# A minibinder against a Shewanella GyrI-like protein

Target, a GyrI-like domain-containing protein from Shewanella (possibly a single domain of it): MDVQSLGPLTITGLKTRTTNVNETNPQTAAIKPLWERFFMLAGQQMAPSDTFYGIYTHYESDVNGEYDLIVGSPSLSSSFAEDSVTHEIPQGRYLVFSASGEMPQTVITLWQQIWQYFSEADCPHTRAYTSDFESYVMNESRVDIAIALKD

Starting binder, 68 residues: ELFNFFKKAKKAMDDENFEEIFEEIYKEFLEELKKEPGLSPREINAYYAYFMMLRALFKKRKKKRKKQ

Modelled complex:
Amino acid sequence: MDVQSLGPLTITGLKTRTTNVNETNPQTAAIKPLWERFFMLAGQQMAPSDTFYGIYTHYESDVNGEYDLIVGSPSLSSSFAEDSVTHEIPQGRYLVFSASGEMPQTVITLWQQIWQYFSEADCPHTRAYTSDFESYVMNESRVDIAIALKD
Amino acid sequence: ELFNFFKKAKKAMDDENFEEIFEEIYKEFLEELKKEPGLSPREINAYYAYFMMLRALFKKRKKKRKKQ
Repeated sequence: MDVQSLGPLTITGLKTRTTNVNETNPQTAAIKPLWERFFMLAGQQMAPSDTFYGIYTHYESDVNGEYDLIVGSPSLSSSFAEDSVTHEIPQGRYLVFSASGEMPQTVITLWQQIWQYFSEADCPHTRAYTSDFESYVMNESRVDIAIALKD
Repeated sequence: ELFNFFKKAKKAMDDENFEEIFEEIYKEFLEELKKEPGLSPREINAYYAYFMMLRALFKKRKKKRKKQ
């Protein structure tokens, strides 16, 4: 992992607003239908080499509050869906975790490492809770996860 | 354990019956996911991302074969 200056980057996609608690309720969980709808609408337009993003943003407070989840790509036009949104990942400093390997296990392992890193009492970084994001390439076994830093 | 469902779906990618095989595997995955209360939304998100990517890649390959 290392600190990088990233952004700005404009992403066109679909958005939902949720909480971690809501995602444990199958009646109202929003992550599943968001991904299913995204690929239903965008799948024809995206090439296997395109990059797409999962973005956690517009935090009410921290991970325990409300936040927006946006799934999108810089290669999509707003015409791909009537309810499309455009989000700008802000320019800033990010702690970037990267890995390659079997999926989705590699992404899951990265999130577990991120959680552990920021939960340590001597952690040298503070999360900004602006925009955190995952970047994926459909035909590659590599993932990057960027966590926005306050400092 | 949950990642084994994705591995099975990926192996079936070259099968002419992939669509049926995928739907059966995805259905079983969804049932097992309900039993995993310890997964965070970030982890659940990764599963959905990769299952949907795999389905999308298959649809592109099927369209290509149909035109040949």

The site is a largely hydrophobic surface between two helical stretches of the target, one carrying I31, W35 and F39, the other P104, V107, I108 and W111. Strands contribute F52, Y56, Y67 and Y136, and the acidic E23, E36 and E102 lie around it. The binder lays helix 3 along this surface, with helix 1 near target P104 and helix 2 near target K32.

Nothing here is measured: the structures are predictions, and each effect comes from comparing modelled interfaces. Mutations always refer to the binder, and each mutant is built on and compared with the template, the best design up to that point.

## The ends of helix 3 and the neighboring helices

With P41T+A56F, computed binding goes up. Binder A56 reaches only target F39, whereas the phenylalanine spreads across a pocket formed by F39, G43, M46, A47, P48, F52 and M138. At the other end of the helix, binder T41 stays against target N20 and E23 and adds hydrogen bonds to N20 and Y67. Burying a ring in a nonpolar pocket is a plausible source of the gain, though the threonine may share the credit. This mutant becomes the template.

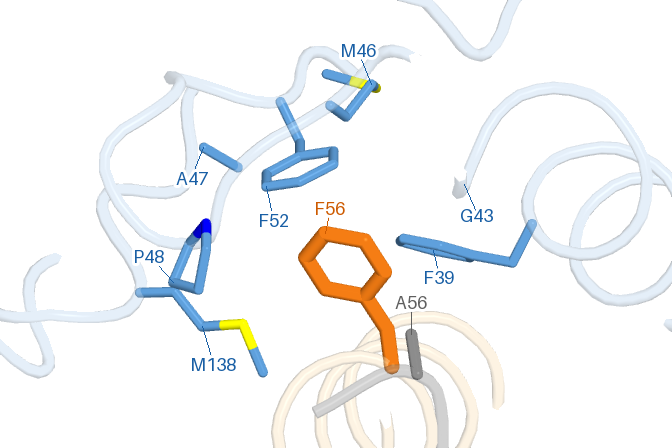
A56F among target F39, M46, P48, F52 and M138, with the old side chain in gray, the new one in orange and target residues in blue. Each close-up shows one of several predicted models, with close polar atoms joined by dashes; the description keeps to bonds found in a majority of the models.

L30E+E43Y leaves predicted binding about where it was. Binder L30 leans on target K32, but the glutamate finds no lasting partner despite the opposite charge. Binder Y43 keeps the contact with target I108 and adds a hydrogen bond to Q112. Either the changes offset each other or neither matters much, and the template stays.

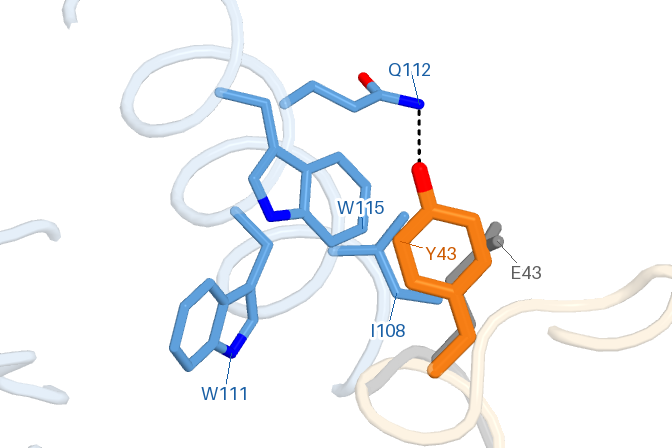
E43Y beside target I108, W111, Q112 and W115.

F3Y+A49S is computed to be unfavorable. Binder position 3 meets target Q105 with either ring. Binder A49 sits against target W35 and Y136; serine keeps W35 and hydrogen-bonds to Y136, while binder Y50 loses its own contact with that tyrosine. A hydroxyl between aromatic rings may cost more to strip of water than its bond repays, but the two mutations are not separated. Neither is kept.

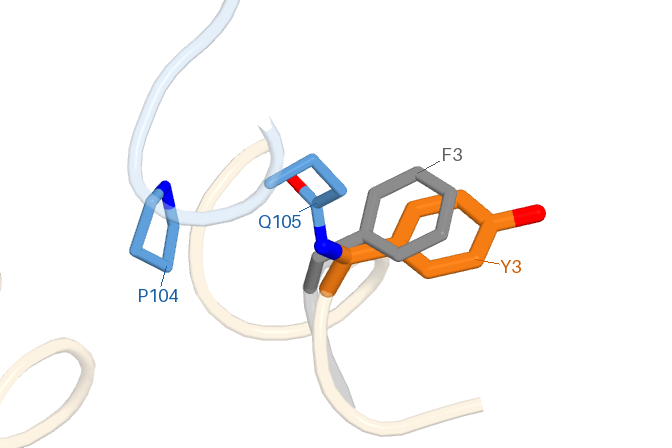
F3Y next to target P104 and Q105.

## Around target W35, N20 and P104

F6V+L30S+K34E+N45S is a better predicted binder and takes over as template. Binder V6 keeps target P104 but gives up M103, and S30 only grazes K32. Binder E34 rests against target P26, where the lysine had no stable contact. Binder S45 preserves the asparagine's hydrogen bonds to target W35 and Y56, while losing the one to E134 and some packing. Meanwhile binder Y26 settles against target K32 and E36. The smaller side chains may let the helices seat differently, but the contacts single out no cause.

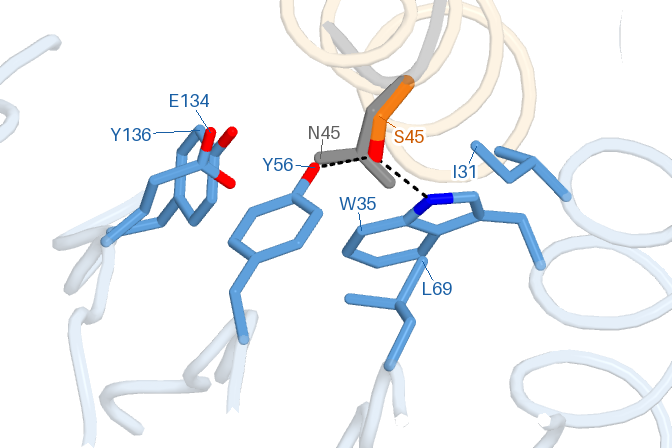
N45S near target I31, W35, Y56, E134 and Y136.

T41A+Y50E is predicted to boost binding further, and both mutations are carried forward. Alanine gives up the threonine's hydrogen bonds to target N20 and Y67 and its contact with I31, yet still lies against N20 and E23. Those bonds therefore appear dispensable. Binder E50 touches target M103 and P104, as the tyrosine did. Elsewhere, binder K10 gains a hydrogen bond to the target M103 backbone, I44 reaches target E23 and S45 reaches target I31. Removing bulk may allow a closer approach at both spots.

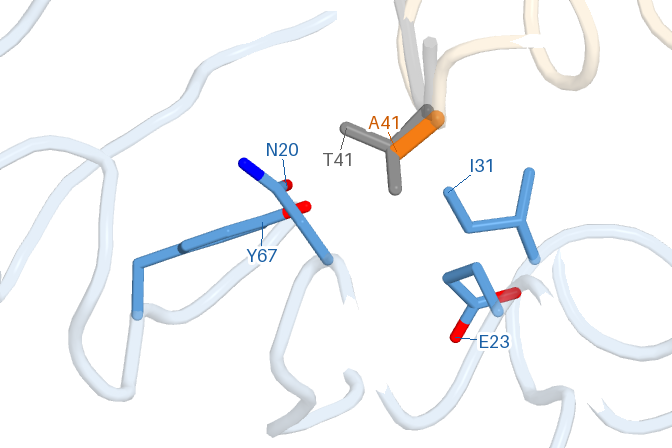
T41A facing target N20, E23, I31 and Y67.

R42Q+Y47F makes no clear difference to computed binding, so the template is unchanged. Binder Q42 lies against target Y56, W111 and W115 just as the arginine does, and removing the positive charge near target R127 brings no evident reward. Binder F47 covers target P104 and I108 like the tyrosine, suggesting that the hydroxyl contributes little.

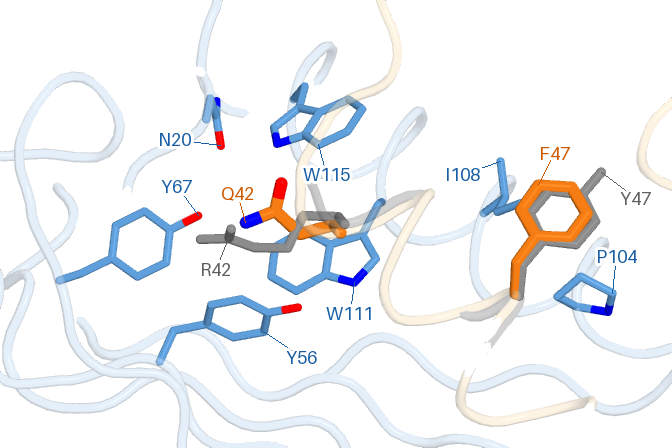
R42Q and Y47F with target Y56, Y67, P104, I108, W111 and W115.

## The target's F39 face and E102 loop

Computed binding goes down with K10S+M52L+L57R+K60Q, which is set aside. Binder S10 is too short to keep the lysine's salt bridge to target E102 or its hydrogen bond to the M103 backbone. Binder L52 retains target W35, E36 and F39. Binder R57 trades contact with target P48 for hydrogen bonds to the M138 and E140 backbone, and Q60 loses the lysine's bonds to the G43 and M46 backbone. Binder F56 also slips away from target P48 and F52. Both the lost anchor on helix 1 and the loosened pocket could contribute.

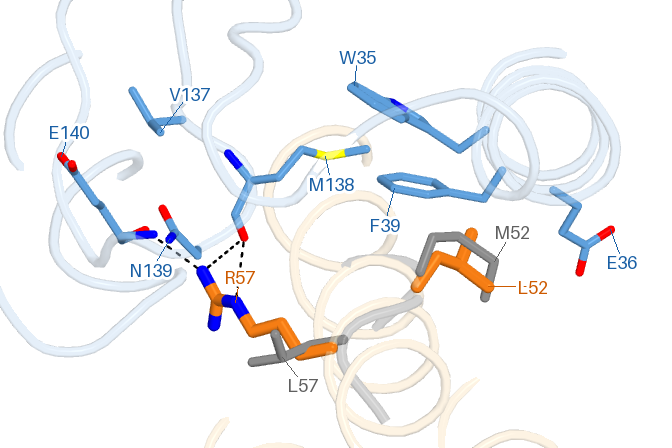
M52L and L57R near target W35, E36, F39, M138 and E140.

Y26E+Y47S+M52I+F56Y is a far poorer predicted binder and is dropped. Binder Y26 lies against target K32 and hydrogen-bonds to E36; glutamate instead puts a negative charge beside that acid. Binder S47 loses target I108, while I52 keeps the methionine's neighbors. The new tyrosine at binder position 56 hydrogen-bonds to the target M46 backbone but no longer contacts A47, P48 or F52. Repulsion, lost hydrophobic cover and a displaced ring are all credible causes.

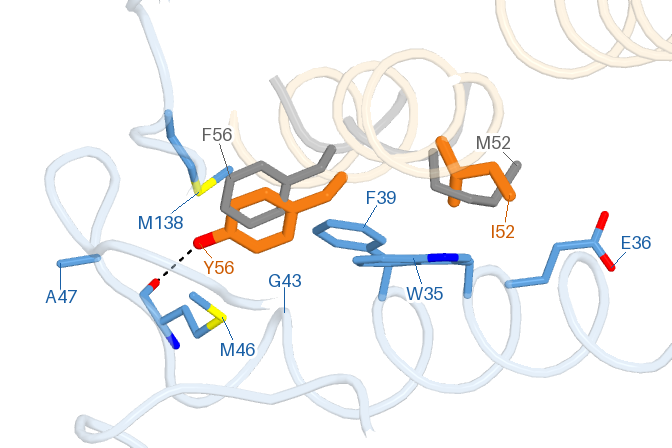
F56Y and M52I against target W35, E36, F39, G43, M46 and M138.

Predicted binding holds steady with K7E+K10Q+E34N+L57M, and the template stands. Binder K7 only skims target E102, so the glutamate has little contact to lose. Binder Q10 gives up the E102 salt bridge but keeps the hydrogen bond to the target M103 backbone, hinting that the backbone bond is the more useful one. Binder N34 still meets target P26, and M57 keeps target P48 while adding M138.

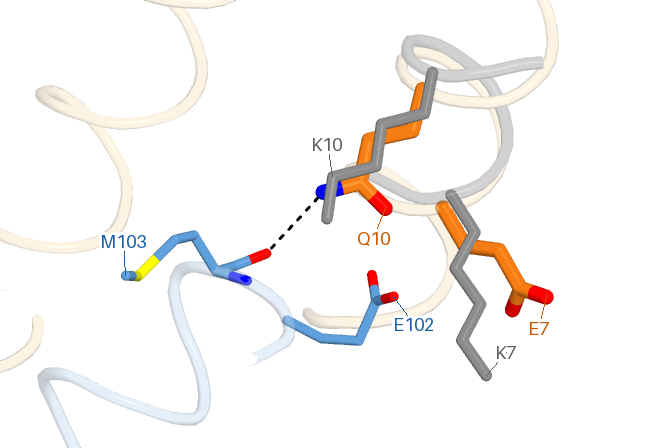
K10Q and K7E by target E102 and M103.

## The middle of helix 3 and the helix 1 edge

I44L+A46G is predicted to diminish binding and is not adopted. Binder I44 rests on target E23, which leucine scarcely reaches. The methyl of binder A46 meets target V107, and glycine leaves only glancing contacts there. Glycine also tends to destabilize helices, so the loss may reflect both looser packing and a less steady helix 3.

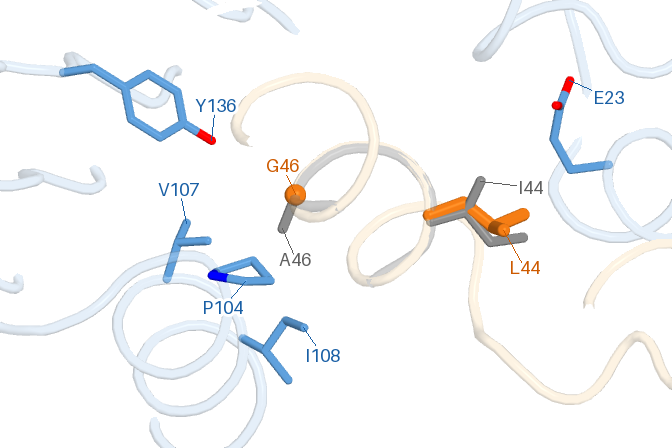
A46G and I44L with target E23, P104, V107, I108 and Y136.

With A46S+F56I, computed binding falls sharply, and the template is retained. Binder S46 still touches target V107, but brings a polar group to a nonpolar surface. Binder I56 keeps target M46, A47, P48 and M138 while losing F39, G43 and F52. A short, branched side chain probably cannot span the pocket as the ring does, although the serine may account for part of the drop.

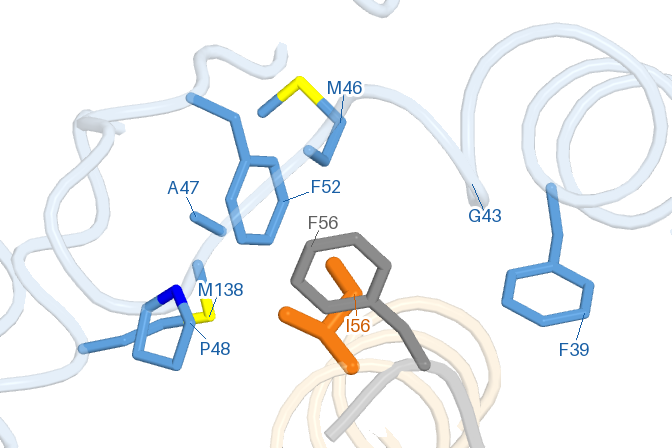
F56I in the pocket of target F39, G43, M46, P48, F52 and M138.

E1D+K10R is computed to be neutral and is not carried forward. Binder position 1 has no lasting target contact with either acid. Binder R10 reproduces the salt bridge to target E102 and the hydrogen bond to the M103 backbone, so arginine seems an adequate substitute for lysine.

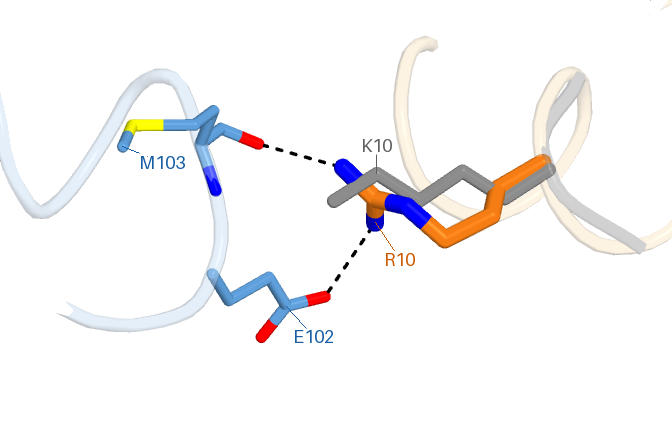
K10R beside target E102 and M103.

## From the target's N20 corner to P48

S40Y+A41W+E50Y+M52R is computed to be strongly unfavorable and is discarded. The model cannot place this mutant reliably, so its contacts are unknown. In the template, binder S40 touches target W115, A41 meets N20 and E23, E50 meets M103 and P104, and M52 lies over W35, E36 and F39. Crowding at the start of helix 3, or a charge against the target's aromatic rings, could be responsible. Tyrosine at binder position 50 is present in earlier designs that do dock, so it is unlikely to be the sole cause.

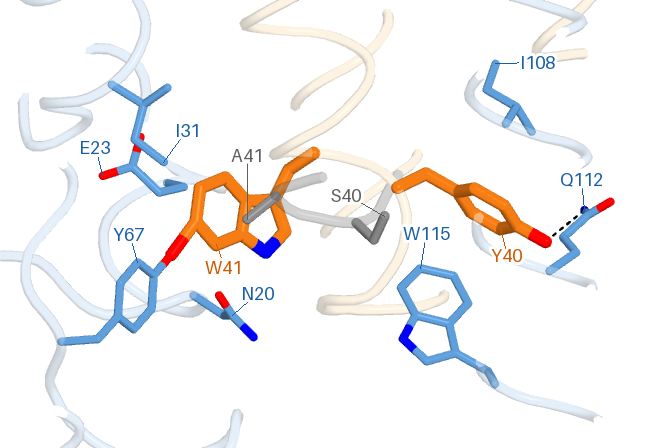
A41W and S40Y shown with target N20, E23, I31, Y67, Q112 and W115.

R42V+F56L is a poorer predicted binder than the template, which remains in place. Binder V42 keeps the contacts with target Y56, W111 and W115. Binder L56 holds target F39, G43 and M138 but loses M46, A47, P48 and F52, and binder M53 pulls away from target W35 and Y136. An underfilled pocket is the likelier explanation, consistent with the isoleucine mutant, though valine is not tested alone.

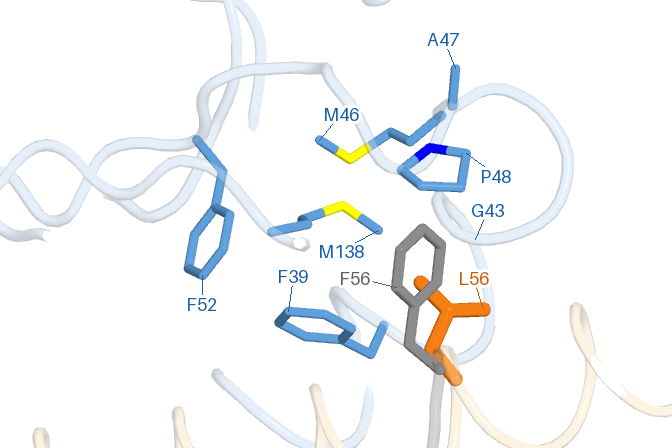
F56L among target F39, G43, M46, P48, F52 and M138.

A41L+R42Q+Y47E+L57K lowers computed binding and is also left behind. Binder L41 gains neighbors, including target T18, I31, Y56 and Y67, and Q42 hydrogen-bonds to target Y67. However, binder E47 places an acid against target P104 and I108, and K57 leaves target P48 for M138 and its backbone. Since R42Q is tolerated alongside Y47F, suspicion falls on the added bulk at 41 or the new charges at 47 and 57. Extra contacts alone do not ensure a better prediction.

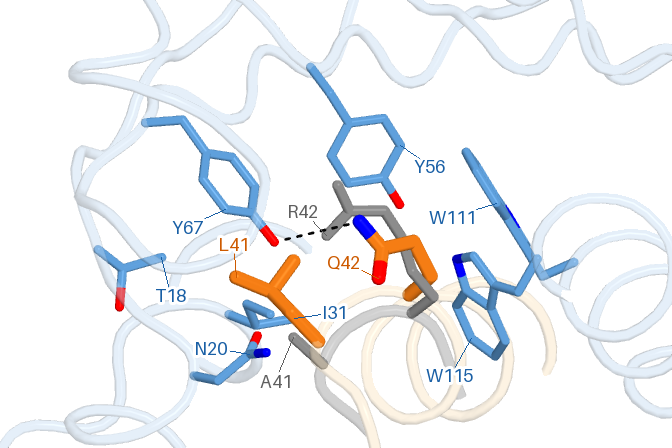
A41L and R42Q with target T18, N20, I31, Y56, Y67, W111 and W115.

Y26F+K60A has no appreciable effect on predicted binding, and the template is kept. Binder F26 stays against target K32 and E36 without the hydrogen bond to E36. Binder A60 still touches target P48 but cannot bond to the G43 and M46 backbone. These peripheral hydrogen bonds seem to add little, perhaps because water readily replaces them.

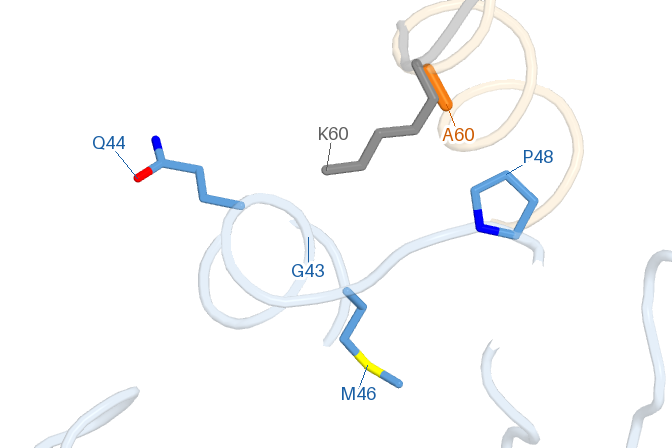
K60A near target G43, Q44, M46 and P48.

## The resulting design

The best design carries F6V+L30S+K34E+P41A+N45S+Y50E+A56F. Its computed binding is far better than that of the start, and its interface is predicted with confidence.

Its sequence: ELFNFVKKAKKAMDDENFEEIFEEIYKEFSEELEKEPGLSAREISAYYAEFMMLRFLFKKRKKKRKKQ

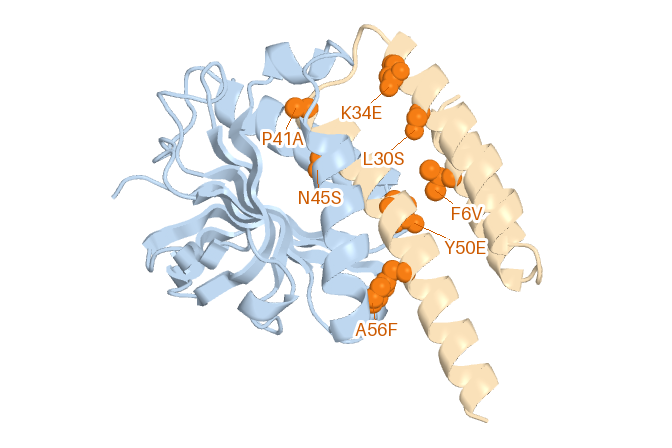
The whole final complex, with the target in pale blue, the binder in pale orange and side chains that differ from the start as orange spheres.

## What the target wants

Because the mutations come in groups, preferences at single positions are inferences. The predictions favor an interface carried by binder helix 3, most clearly with phenylalanine at 56 filling the pocket between target F39, M46, P48, F52 and M138. Mutants with leucine, isoleucine or tyrosine there all fare worse. Beside it, the favored designs keep binder M52 and M53 over target W35 and F39, and leucine or methionine at binder 57 against target P48.

Earlier along the helix, the predictions favor small side chains: alanine at binder 41, 46 and 49, and serine at 45 bonding to target W35. They also favor an aromatic ring at binder 47 over target P104 and I108, and accept glutamate at 50. On the flanks, they favor a ring at binder 26 against target K32 and E36, and a long hydrogen-bond donor at 10 (lysine, arginine or glutamine) that reaches the target M103 backbone. Binder positions 1, 7, 43 and 60 look permissive, and 42 accepts glutamine.

The changes to avoid, each seen in poorer predicted binders, are bulk at binder 41, glycine or serine at 46, serine at 49, loss of the ring at 47, a positive charge at 52 or 57, and an acid at 26 facing target E36.